# Minibinder design against electron transfer flavoprotein subunit beta

The starting design was an 80-residue minibinder that lay with two helices across a sheet of the target, electron transfer flavoprotein subunit beta from Gammaproteobacteria (possibly a single domain of it). All structures and binding effects here were computed, and none was measured.

Target: MTFEQIRAIVTGRMTQWAGIPADAVDYPNNPRGPFDPAGKPIWARLADVPGLSSAPEVGIGPCVRRTGIIMIQLFVPSYKGTLAITKAADALVQHFEFYSDQTGPFECYTASASTIGDDGHGWYQVNLSITYRAY

Starting design: SRKFEEQMEVFRELREEILAELRQTEDPDETESQALWYIRQFRNQAQQASFMTEEDKEEFEERVEEFKREIREIIEERRQ

Structure prediction before any mutation:
């Protein structure tokens, strides 16, 4: 499976998730132009495929992998509790965990949510990691 | 469980890819850092996986310790 095929599947699966408005997701090189999170009660960022957004890229070869991690970042305004972001994280885990794409051999496995907390810039962050295999 | 076996197979495949890269990389410290990042993600997933028993989590940790040991051995060889 090619890098573009993996990117298309992951992006497509994210757009099918109805947990937040479509304009509240910041996709890689966002085709809607610069993403502005101001005023949003919740928003998300999808990391570049193959989901190495929190780890530095190394000389393992191209970003395309047969196995890897999808990273999704969720954000809510700081100091407004955690109910909305934990519910969104749970829904997003269920949306991706063990997802299988029938159009190409692509499978997701275990997903988890990790609290990052206040970023010091007005946002409370939770990260989602999803293990995948592409054939 | 079936899900646990599938997750462990993916972990094993990723481990083998990383070890192969670690033997030939021009930056073994950075490759080690990436390996530890992957270990952290898999551990977070194991902590939250409803389909993993305590025995499954113990088996996973044994595989993590094997992987860490293999990483350290290659790093030590590369520093010779």
């Amino acid at each position: 499976m090619t890098f573009e095929q993996i990117r298309a599947i992951v992006t497509g699966r994210m757009t099918q998730w109805a947990g937040i408005p479509a304009d509240a997701v910041d996709y890689p090189n966002n085709p809607r132009g610069p993403f502005d999170p101001a005023g949003k009660p919740i928003w998300a960022r999808l990391a570049d495929v193959p989901g190495l957004s929190s780890a530095p890229e190394v000389g393992i070869g191209p970003c395309v992998r047969r196995t890897g991690i999808i990273m999704i970042q969720l954000f809510v305004p700081s100091y407004k509790g955690t109910l909305a972001i934990t519910k969104a994280a749970d829904a997003l885990v269920q949306h991706f965990e063990f997802y299988s794409d029938q159009t190409g051999p692509f499978e997701c496995y275990t997903a988890s949510a990790s609290t990052i907390g206040d970023d010091g810039h007005g946002w409370y962050q939770v990260n989602l990691s999803i293990t995948y295999r592409a054939y | 469980s079936r899900k646990f076996e599938e997750q462990m197979e993916v972990f094993r495949e990723l481990r083998e890819e990383i070890l192969a890269e670690l033997r030939q990389t021009e930056d073994p410290d950075e490759t080690e850092s990436q390996a530890l990042w992957y270990i952290r993600q898999f551990r977070n997933q194991a902590q939250q996986a409803s389909f993993m028993t305590e025995e499954d989590k113990e088996e996973f940790e044994e595989r993590v310790e094997e992987f860490k040991r293999e990483i350290r051995e290659i790093i030590e060889e590369r520093r010779q």

Helix 1 of the binder ran past target Phe98, Tyr109, Thr67 and Arg133. Helix 2 set Trp37 and Tyr38 against a hydrophobic patch formed by target Leu52, Ile69 and Met71, and reached the strand around target Thr110 through Gln45 and Gln48. In the following loop, binder Phe51 rested on target Phe98 and Thr110. Every change below was made in the binder, and each variant was compared with its parent, the best design up to that point.

Variant 1. Glu21Ile/Gln48Tyr/Ala49Gln altered both helices and the loop. Glu21 had no steady partner, Gln48 lay on target Ser112 and hydrogen-bonded to the Ala113 backbone, and Ala49 grazed target Thr110. Under these changes the interface was predicted to become much weaker, and the parent was kept. No reliable pose emerged. Losing the backbone bond or crowding the strand could have been responsible, but the effects could not be separated.

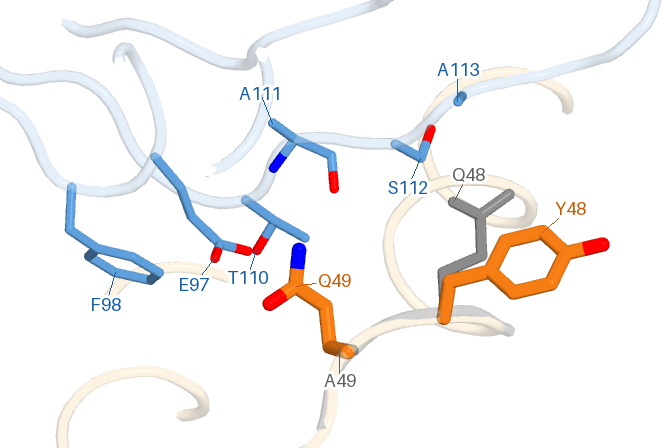
Gln48Tyr/Ala49Gln laid onto the parent's pose near target Thr110, Ser112 and Ala113, with old side chains gray, new ones orange and target residues blue. Only one of the repeated predictions is pictured each time, with dashes for its possible hydrogen bonds; the text follows the consensus of the predictions, so the two can differ.

Variant 2. Glu6Arg/Glu9Ser replaced two acids on helix 1, of which Glu6 lay against target Tyr109 and Glu9 only brushed target Arg133. There was reason to expect stronger binding, and this variant became the parent. Arg6 covered both Phe98 and Tyr109 of the target, while Ser9 hydrogen-bonded to Arg133 through its side chain and backbone. Arginine stacks well on aromatic rings and probably suited the nearby target Glu107 better than an acid did, though either change may have supplied the gain.

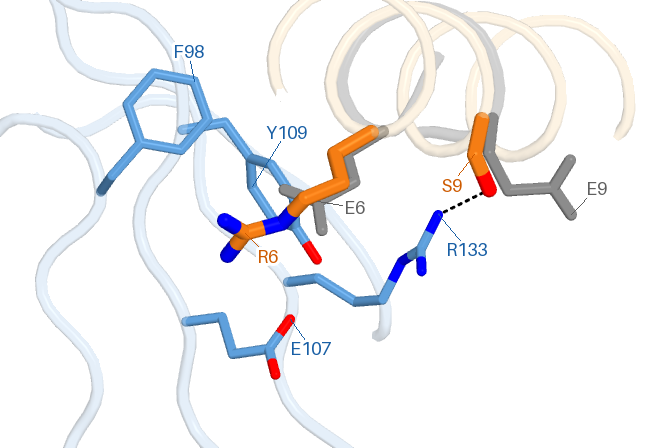
Glu6Arg/Glu9Ser with target Phe98, Glu107, Tyr109 and Arg133.

Variant 3. Gln48Leu/Ala49Leu put leucines at the end of helix 2. Gln48 had contacted target Ser112 and Ala113, bonding to the latter's backbone, and Ala49 had just reached target Thr110. The binder was now predicted to bind far less readily, so the changes were dropped. The model gave no dependable placement. A leucine side chain cannot hydrogen-bond, and this polar stretch may have been a poor home for hydrophobic bulk.

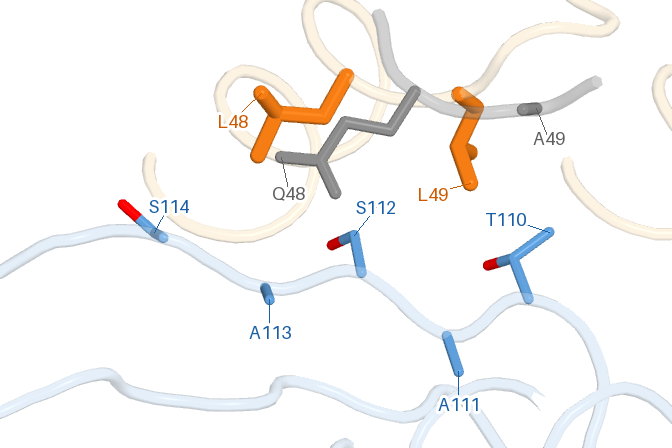
Gln48Leu/Ala49Leu beside the target segment from Thr110 to Ser114.

Variant 4. Glu17Phe/Gln41Lys changed one residue on each helix. Glu17 had lightly touched target Arg66 and Thr67, and Gln41 had rested on target Ile69. Once these changes were made, the modelled grip was much looser than the parent's, and the parent stayed. With no convincing pose, the cause was uncertain, although burying a lysine charge against isoleucine would plausibly be costly.

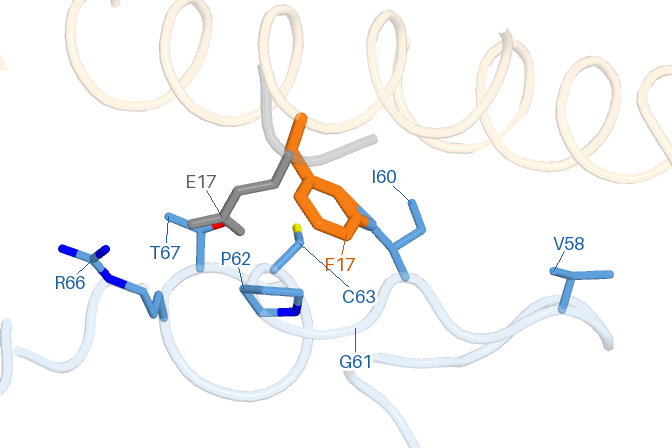
Glu17Phe near target Val58, Arg66 and Thr67.

Variant 5. Glu13Asp/Gln24Arg shortened an acid that touched target Thr67 and formed a salt bridge with Arg133, and replaced a helix 1 glutamine that had no steady contact. The computed change in binding was an increase, and both changes were carried forward. Asp13 bridged target Arg65 as well as Arg133, Arg24 grazed target Ala55, and binder Glu17 gained a bond to the target Thr67 backbone. The shorter acid seemed to fit well between the arginines, but it was not tested alone.

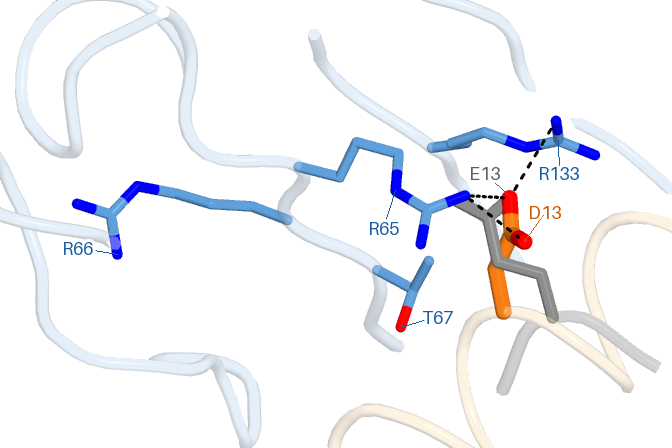
Glu13Asp with target Arg65, Thr67 and Arg133.

Variant 6. Gln45Ser/Ala49Thr shrank a central residue of helix 2 and enlarged one in the loop. Gln45 had hydrogen-bonded to target Thr110, Ser129 and Thr131 and lain along Thr110 to Ser112, whereas Ala49 had hardly met Thr110. The interface was predicted to become much weaker, and the parent was retained. Ser45 bonded only to target Thr110, on which Thr49 now rested, and binder Gln7 and Val10 also lost contacts. In this setting, the pair apparently failed to replace what the long glutamine had provided.

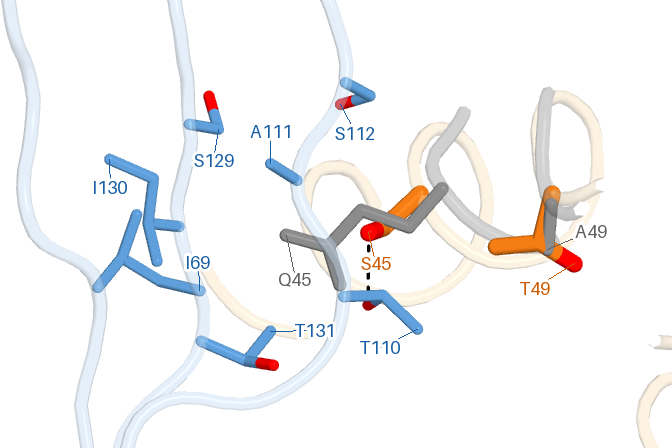
Gln45Ser/Ala49Thr with target Thr110, Ser112, Ser129 and Thr131.

Variant 7. Gln45Ser/Ala49Thr/Met52Phe repeated that pair, again giving up the Gln45 network, and also replaced a loop methionine with no steady target contact. There was reason to expect stronger binding than the parent's, and all three changes were adopted. Phe52 lay on target Phe98 and Thr110, Ser45 settled along target Thr110 to Ser112, and Thr49 bonded to target Glu97. Elsewhere, binder Arg6 formed a salt bridge with target Glu107, Trp37 reached target Val49, and Tyr38 bonded to the target Pro50 backbone.

Only Met52Phe distinguished this variant from variant 6, so it accounted for the difference between them. The ring probably anchored the loop and let the small polar residues seat closely.

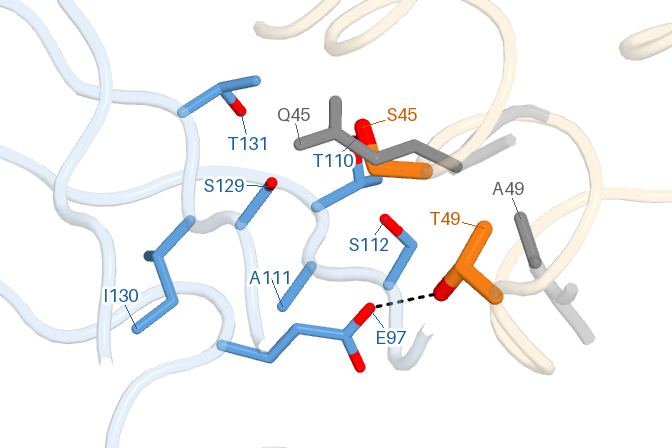
Gln45Ser/Ala49Thr with target Glu97, Thr110, Ala111 and Ser112.

Variant 8. Leu14Phe/Glu17Gln changed two helix 1 residues that lay on target Thr67, with Glu17 also bonding to its side chain and backbone. The binder was predicted to bind less readily, and the parent stood. Phe14 barely reached Thr67, while Gln17 turned toward target Pro56 and Val58. Binder Arg6 also lost its salt bridge. The new contacts seemingly did not make up for the loosened hold on Thr67.

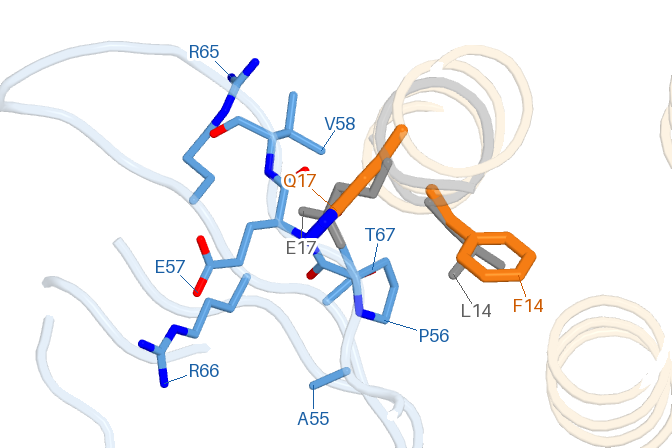
Leu14Phe/Glu17Gln with target Pro56, Val58 and Thr67.

Variant 9. Leu14Lys/Gln41Glu/Asn44Lys introduced three charges. Leu14 had rested on target Thr67, Gln41 had lain on target Ile69 and Ser129 with a bond to the serine, and Asn44 had skimmed target Ser112. With these in place the predicted grip was far looser, and none was kept. Lys14, Glu41 and Lys44 bonded to target Thr67, Ser129 and Ser114 respectively, but binder Glu17 and Ser9 lost backbone bonds. Stripping water from charged groups that found only neutral partners may have cost more than the bonds returned.

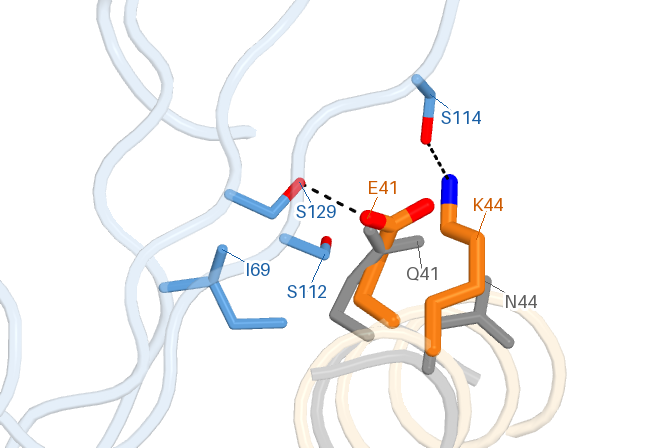
Gln41Glu/Asn44Lys with target Ile69, Ser112, Ser114 and Ser129.

Variant 10. Ile18Ala/Asn44Gln trimmed a helix 1 residue resting on target Leu52 and lengthened one at the edge of target Ser112. The computed effect on binding was a decrease, so the parent remained. Gln44 reached target Ser114, but Ala18 scarcely touched target Leu52, and binder Ser9 and Glu17 again lost backbone bonds. Lost hydrophobic packing was a likely contributor.

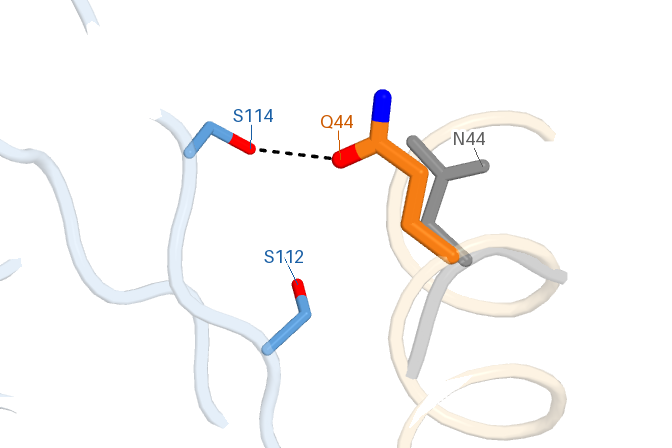
Asn44Gln with target Ser112 and Ser114.

Variant 11. Ser9Glu/Thr49Ala restored two starting residues. Ser9 had bonded to target Arg133, and Thr49 had bonded to target Glu97 while lying on Thr110. Under these reversions the interface was predicted to become much weaker, and they were discarded. Glu9 made a salt bridge with Arg133, but Ala49 could not bond to Glu97, and binder Phe52 came off target Phe98. This suggested that the threonine helped position the loop, although Glu9 may have shared the blame.

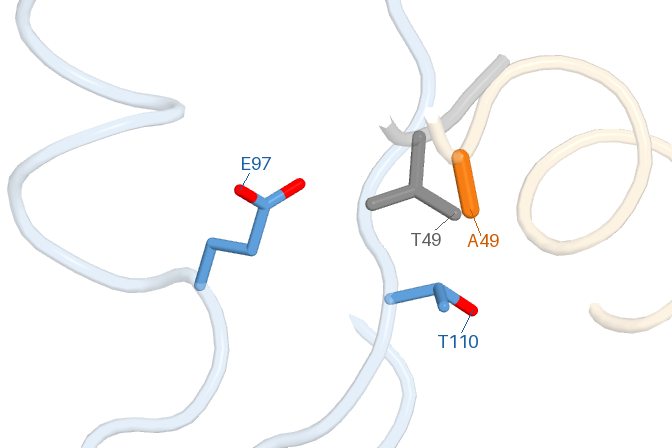
Thr49Ala with target Glu97 and Thr110.

Variant 12. Val10Asp/Gln34Tyr/Gln41Phe touched both helices. Val10 had sat on target Tyr109 and Arg133, Gln34 had brushed target Leu52, and Gln41 had contacted target Ile69 and bonded to Ser129. There was reason to expect far weaker binding, and the parent was unchanged. No trustworthy pose was found. An acid in place of a packed valine, or a rigid ring in place of the bonding glutamine, could each have disrupted the fit.

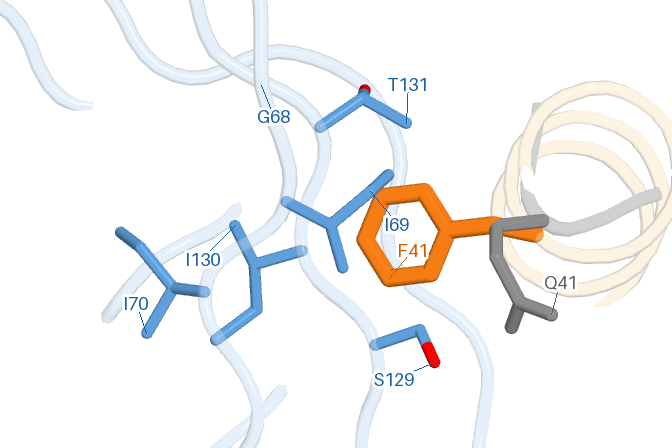
Gln41Phe laid onto the parent's pose near target Ile69, Ser129 and Thr131.

Variant 13. Thr49Ala/Phe52Met returned the loop to its starting sequence while keeping Ser45. Thr49 had bonded to target Glu97, and Phe52 had covered target Phe98 and Thr110. The binder was predicted to bind much less readily, and the reversions were not kept. Ala49 only grazed Thr110, Met52 found no steady partner, and Ser45 lost its packing on target Thr110 and Ala111 despite a new bond to Ser112. As in variant 6, serine at 45 appeared to need support from the loop.

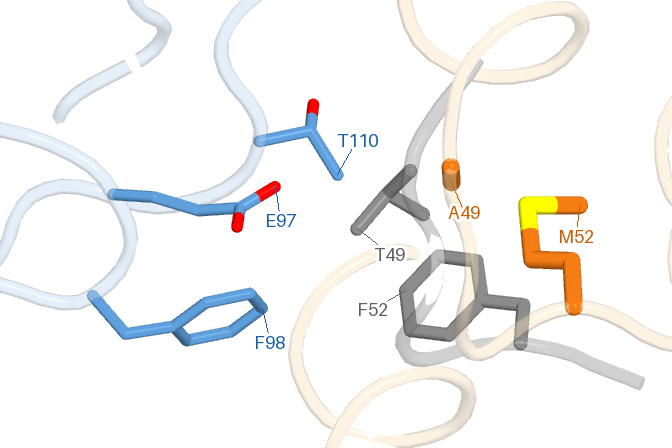
Thr49Ala/Phe52Met with target Glu97, Phe98 and Thr110.

Variant 14. Arg6Lys/Glu16Tyr exchanged the basic residue that paired with target Glu107 and lay on Tyr109, along with a helix 1 acid that had no steady contact. Once these changes were made, the modelled grip was about as tight as the parent's, and the parent was kept. Lys6 preserved the contacts of the arginine, and Tyr16 stayed clear of the target. Either long, positive side chain seemed adequate at position 6.

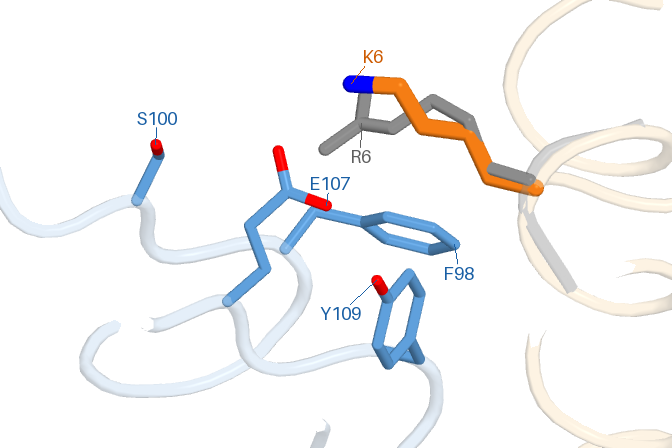
Arg6Lys with target Glu107 and Tyr109.

Variant 15. Ser9Val/Phe42Trp replaced the serine bonded to target Arg133 and enlarged a helix 2 ring that sat on target Ile69 and Thr131. The computed change in binding was a decrease, and neither was carried forward. Val9 made no steady contact, while Trp42 lay on target Thr67, Tyr109 and Thr131. Binder Arg6 left Tyr109 and Glu17 lost its bonds to Thr67, so the larger ring may have displaced helix 1, adding to the loss of the serine's bonds.

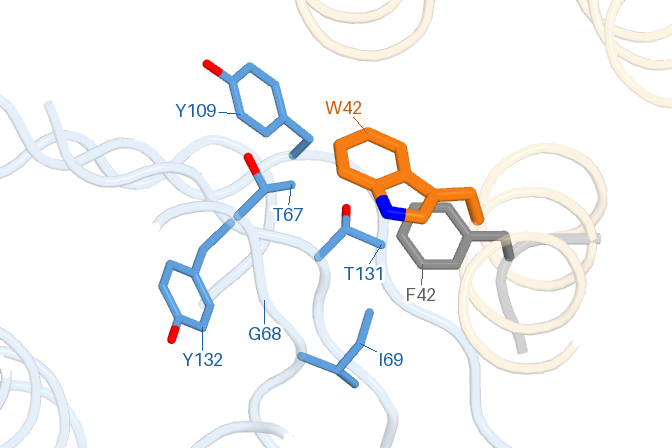
Phe42Trp with target Thr67, Ile69, Tyr109 and Thr131.

Variant 16. Arg6Glu/Gln7Lys reversed the charge facing target Glu107 and Tyr109, and replaced a glutamine bonded to target Thr110. The interface was predicted to become much weaker, leaving the parent in place. The variant could not be placed with confidence. Repulsion from Glu107 was plausible, but the starting design had held a pose with Glu6, so Lys7 or the altered surroundings probably mattered too.

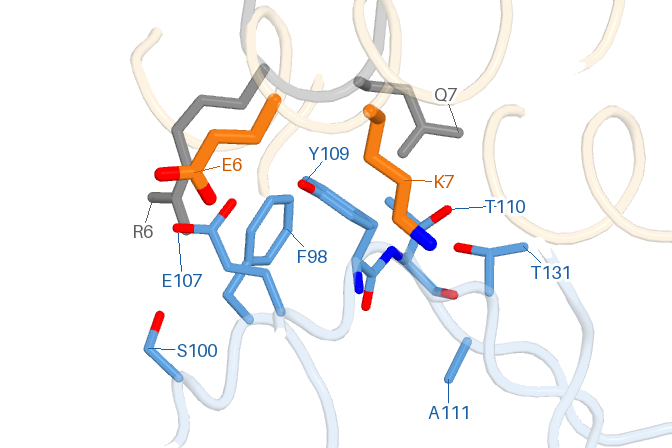
Arg6Glu/Gln7Lys laid onto the parent's pose near target Glu107, Tyr109 and Thr110.

Variant 17. Leu14Lys/Ser45Asp put charges in place of the leucine on target Thr67 and the serine nestled against target Thr110 to Ser112. There was reason to expect much weaker binding, and both were rejected. No reliable pose resulted. Aspartate would probably have been buried without a positive partner, and Lys14 had also been part of the predicted loss in variant 9.

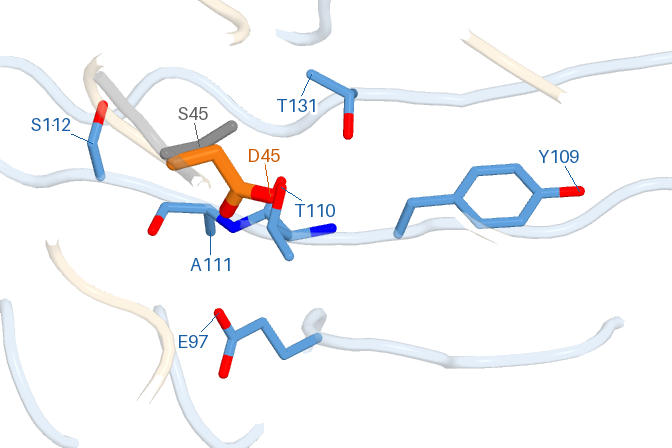
Leu14Lys/Ser45Asp, shown at Ser45Asp only, laid onto the parent's pose near target Thr110, Ala111 and Ser112.

The best design overall was variant 7, which carried Glu6Arg/Glu9Ser/Glu13Asp/Gln24Arg/Gln45Ser/Ala49Thr/Met52Phe. It was predicted to bind far better than the starting design, with a confidently modelled interface.

Final design: SRKFERQMSVFRDLREEILAELRRTEDPDETESQALWYIRQFRNSAQQTSFFTEEDKEEFEERVEEFKREIREIIEERRQ

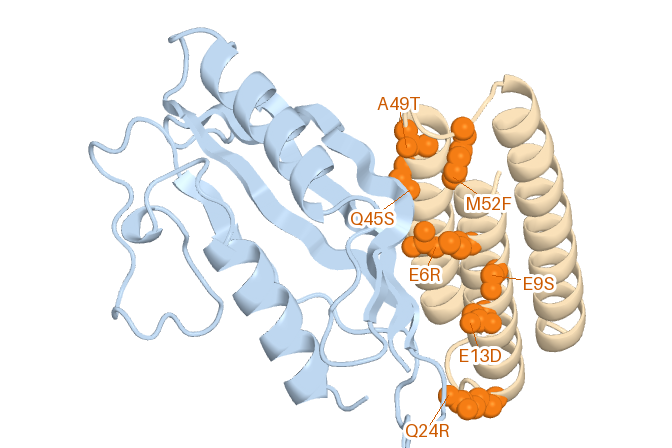
The final complex, with the target pale blue, the binder pale orange and the side chains that differ from the start as orange spheres.

On helix 1, the predictions favored a long basic residue at 6 for target Glu107 and Tyr109, serine at 9 for target Arg133, and aspartate at 13 between target Arg65 and Arg133. They also favored keeping Gln7 and Glu17 for hydrogen bonds to target Thr110 and Thr67, and Val10, Leu14 and Ile18 for packing.

On helix 2, binder Trp37, Tyr38 and Phe42 covered the hydrophobic patch around target Ile69, while the neutral, polar Gln41 and Gln48 bonded to target Ser129 and the Ala113 backbone. In the loop, binder Phe51 and Phe52 held target Phe98. The small Ser45 was favored only in the company of Thr49, bonded to target Glu97, and Phe52.

Most changes were tested in groups, so the warnings apply to patterns more than to single residues. Predicted binding fell in variants that placed charges at binder positions 10, 14, 41 or 45, put bulky hydrophobic residues at 17, 41 or 48, enlarged Phe42, trimmed Ile18, or undid the Thr49 and Phe52 pairing.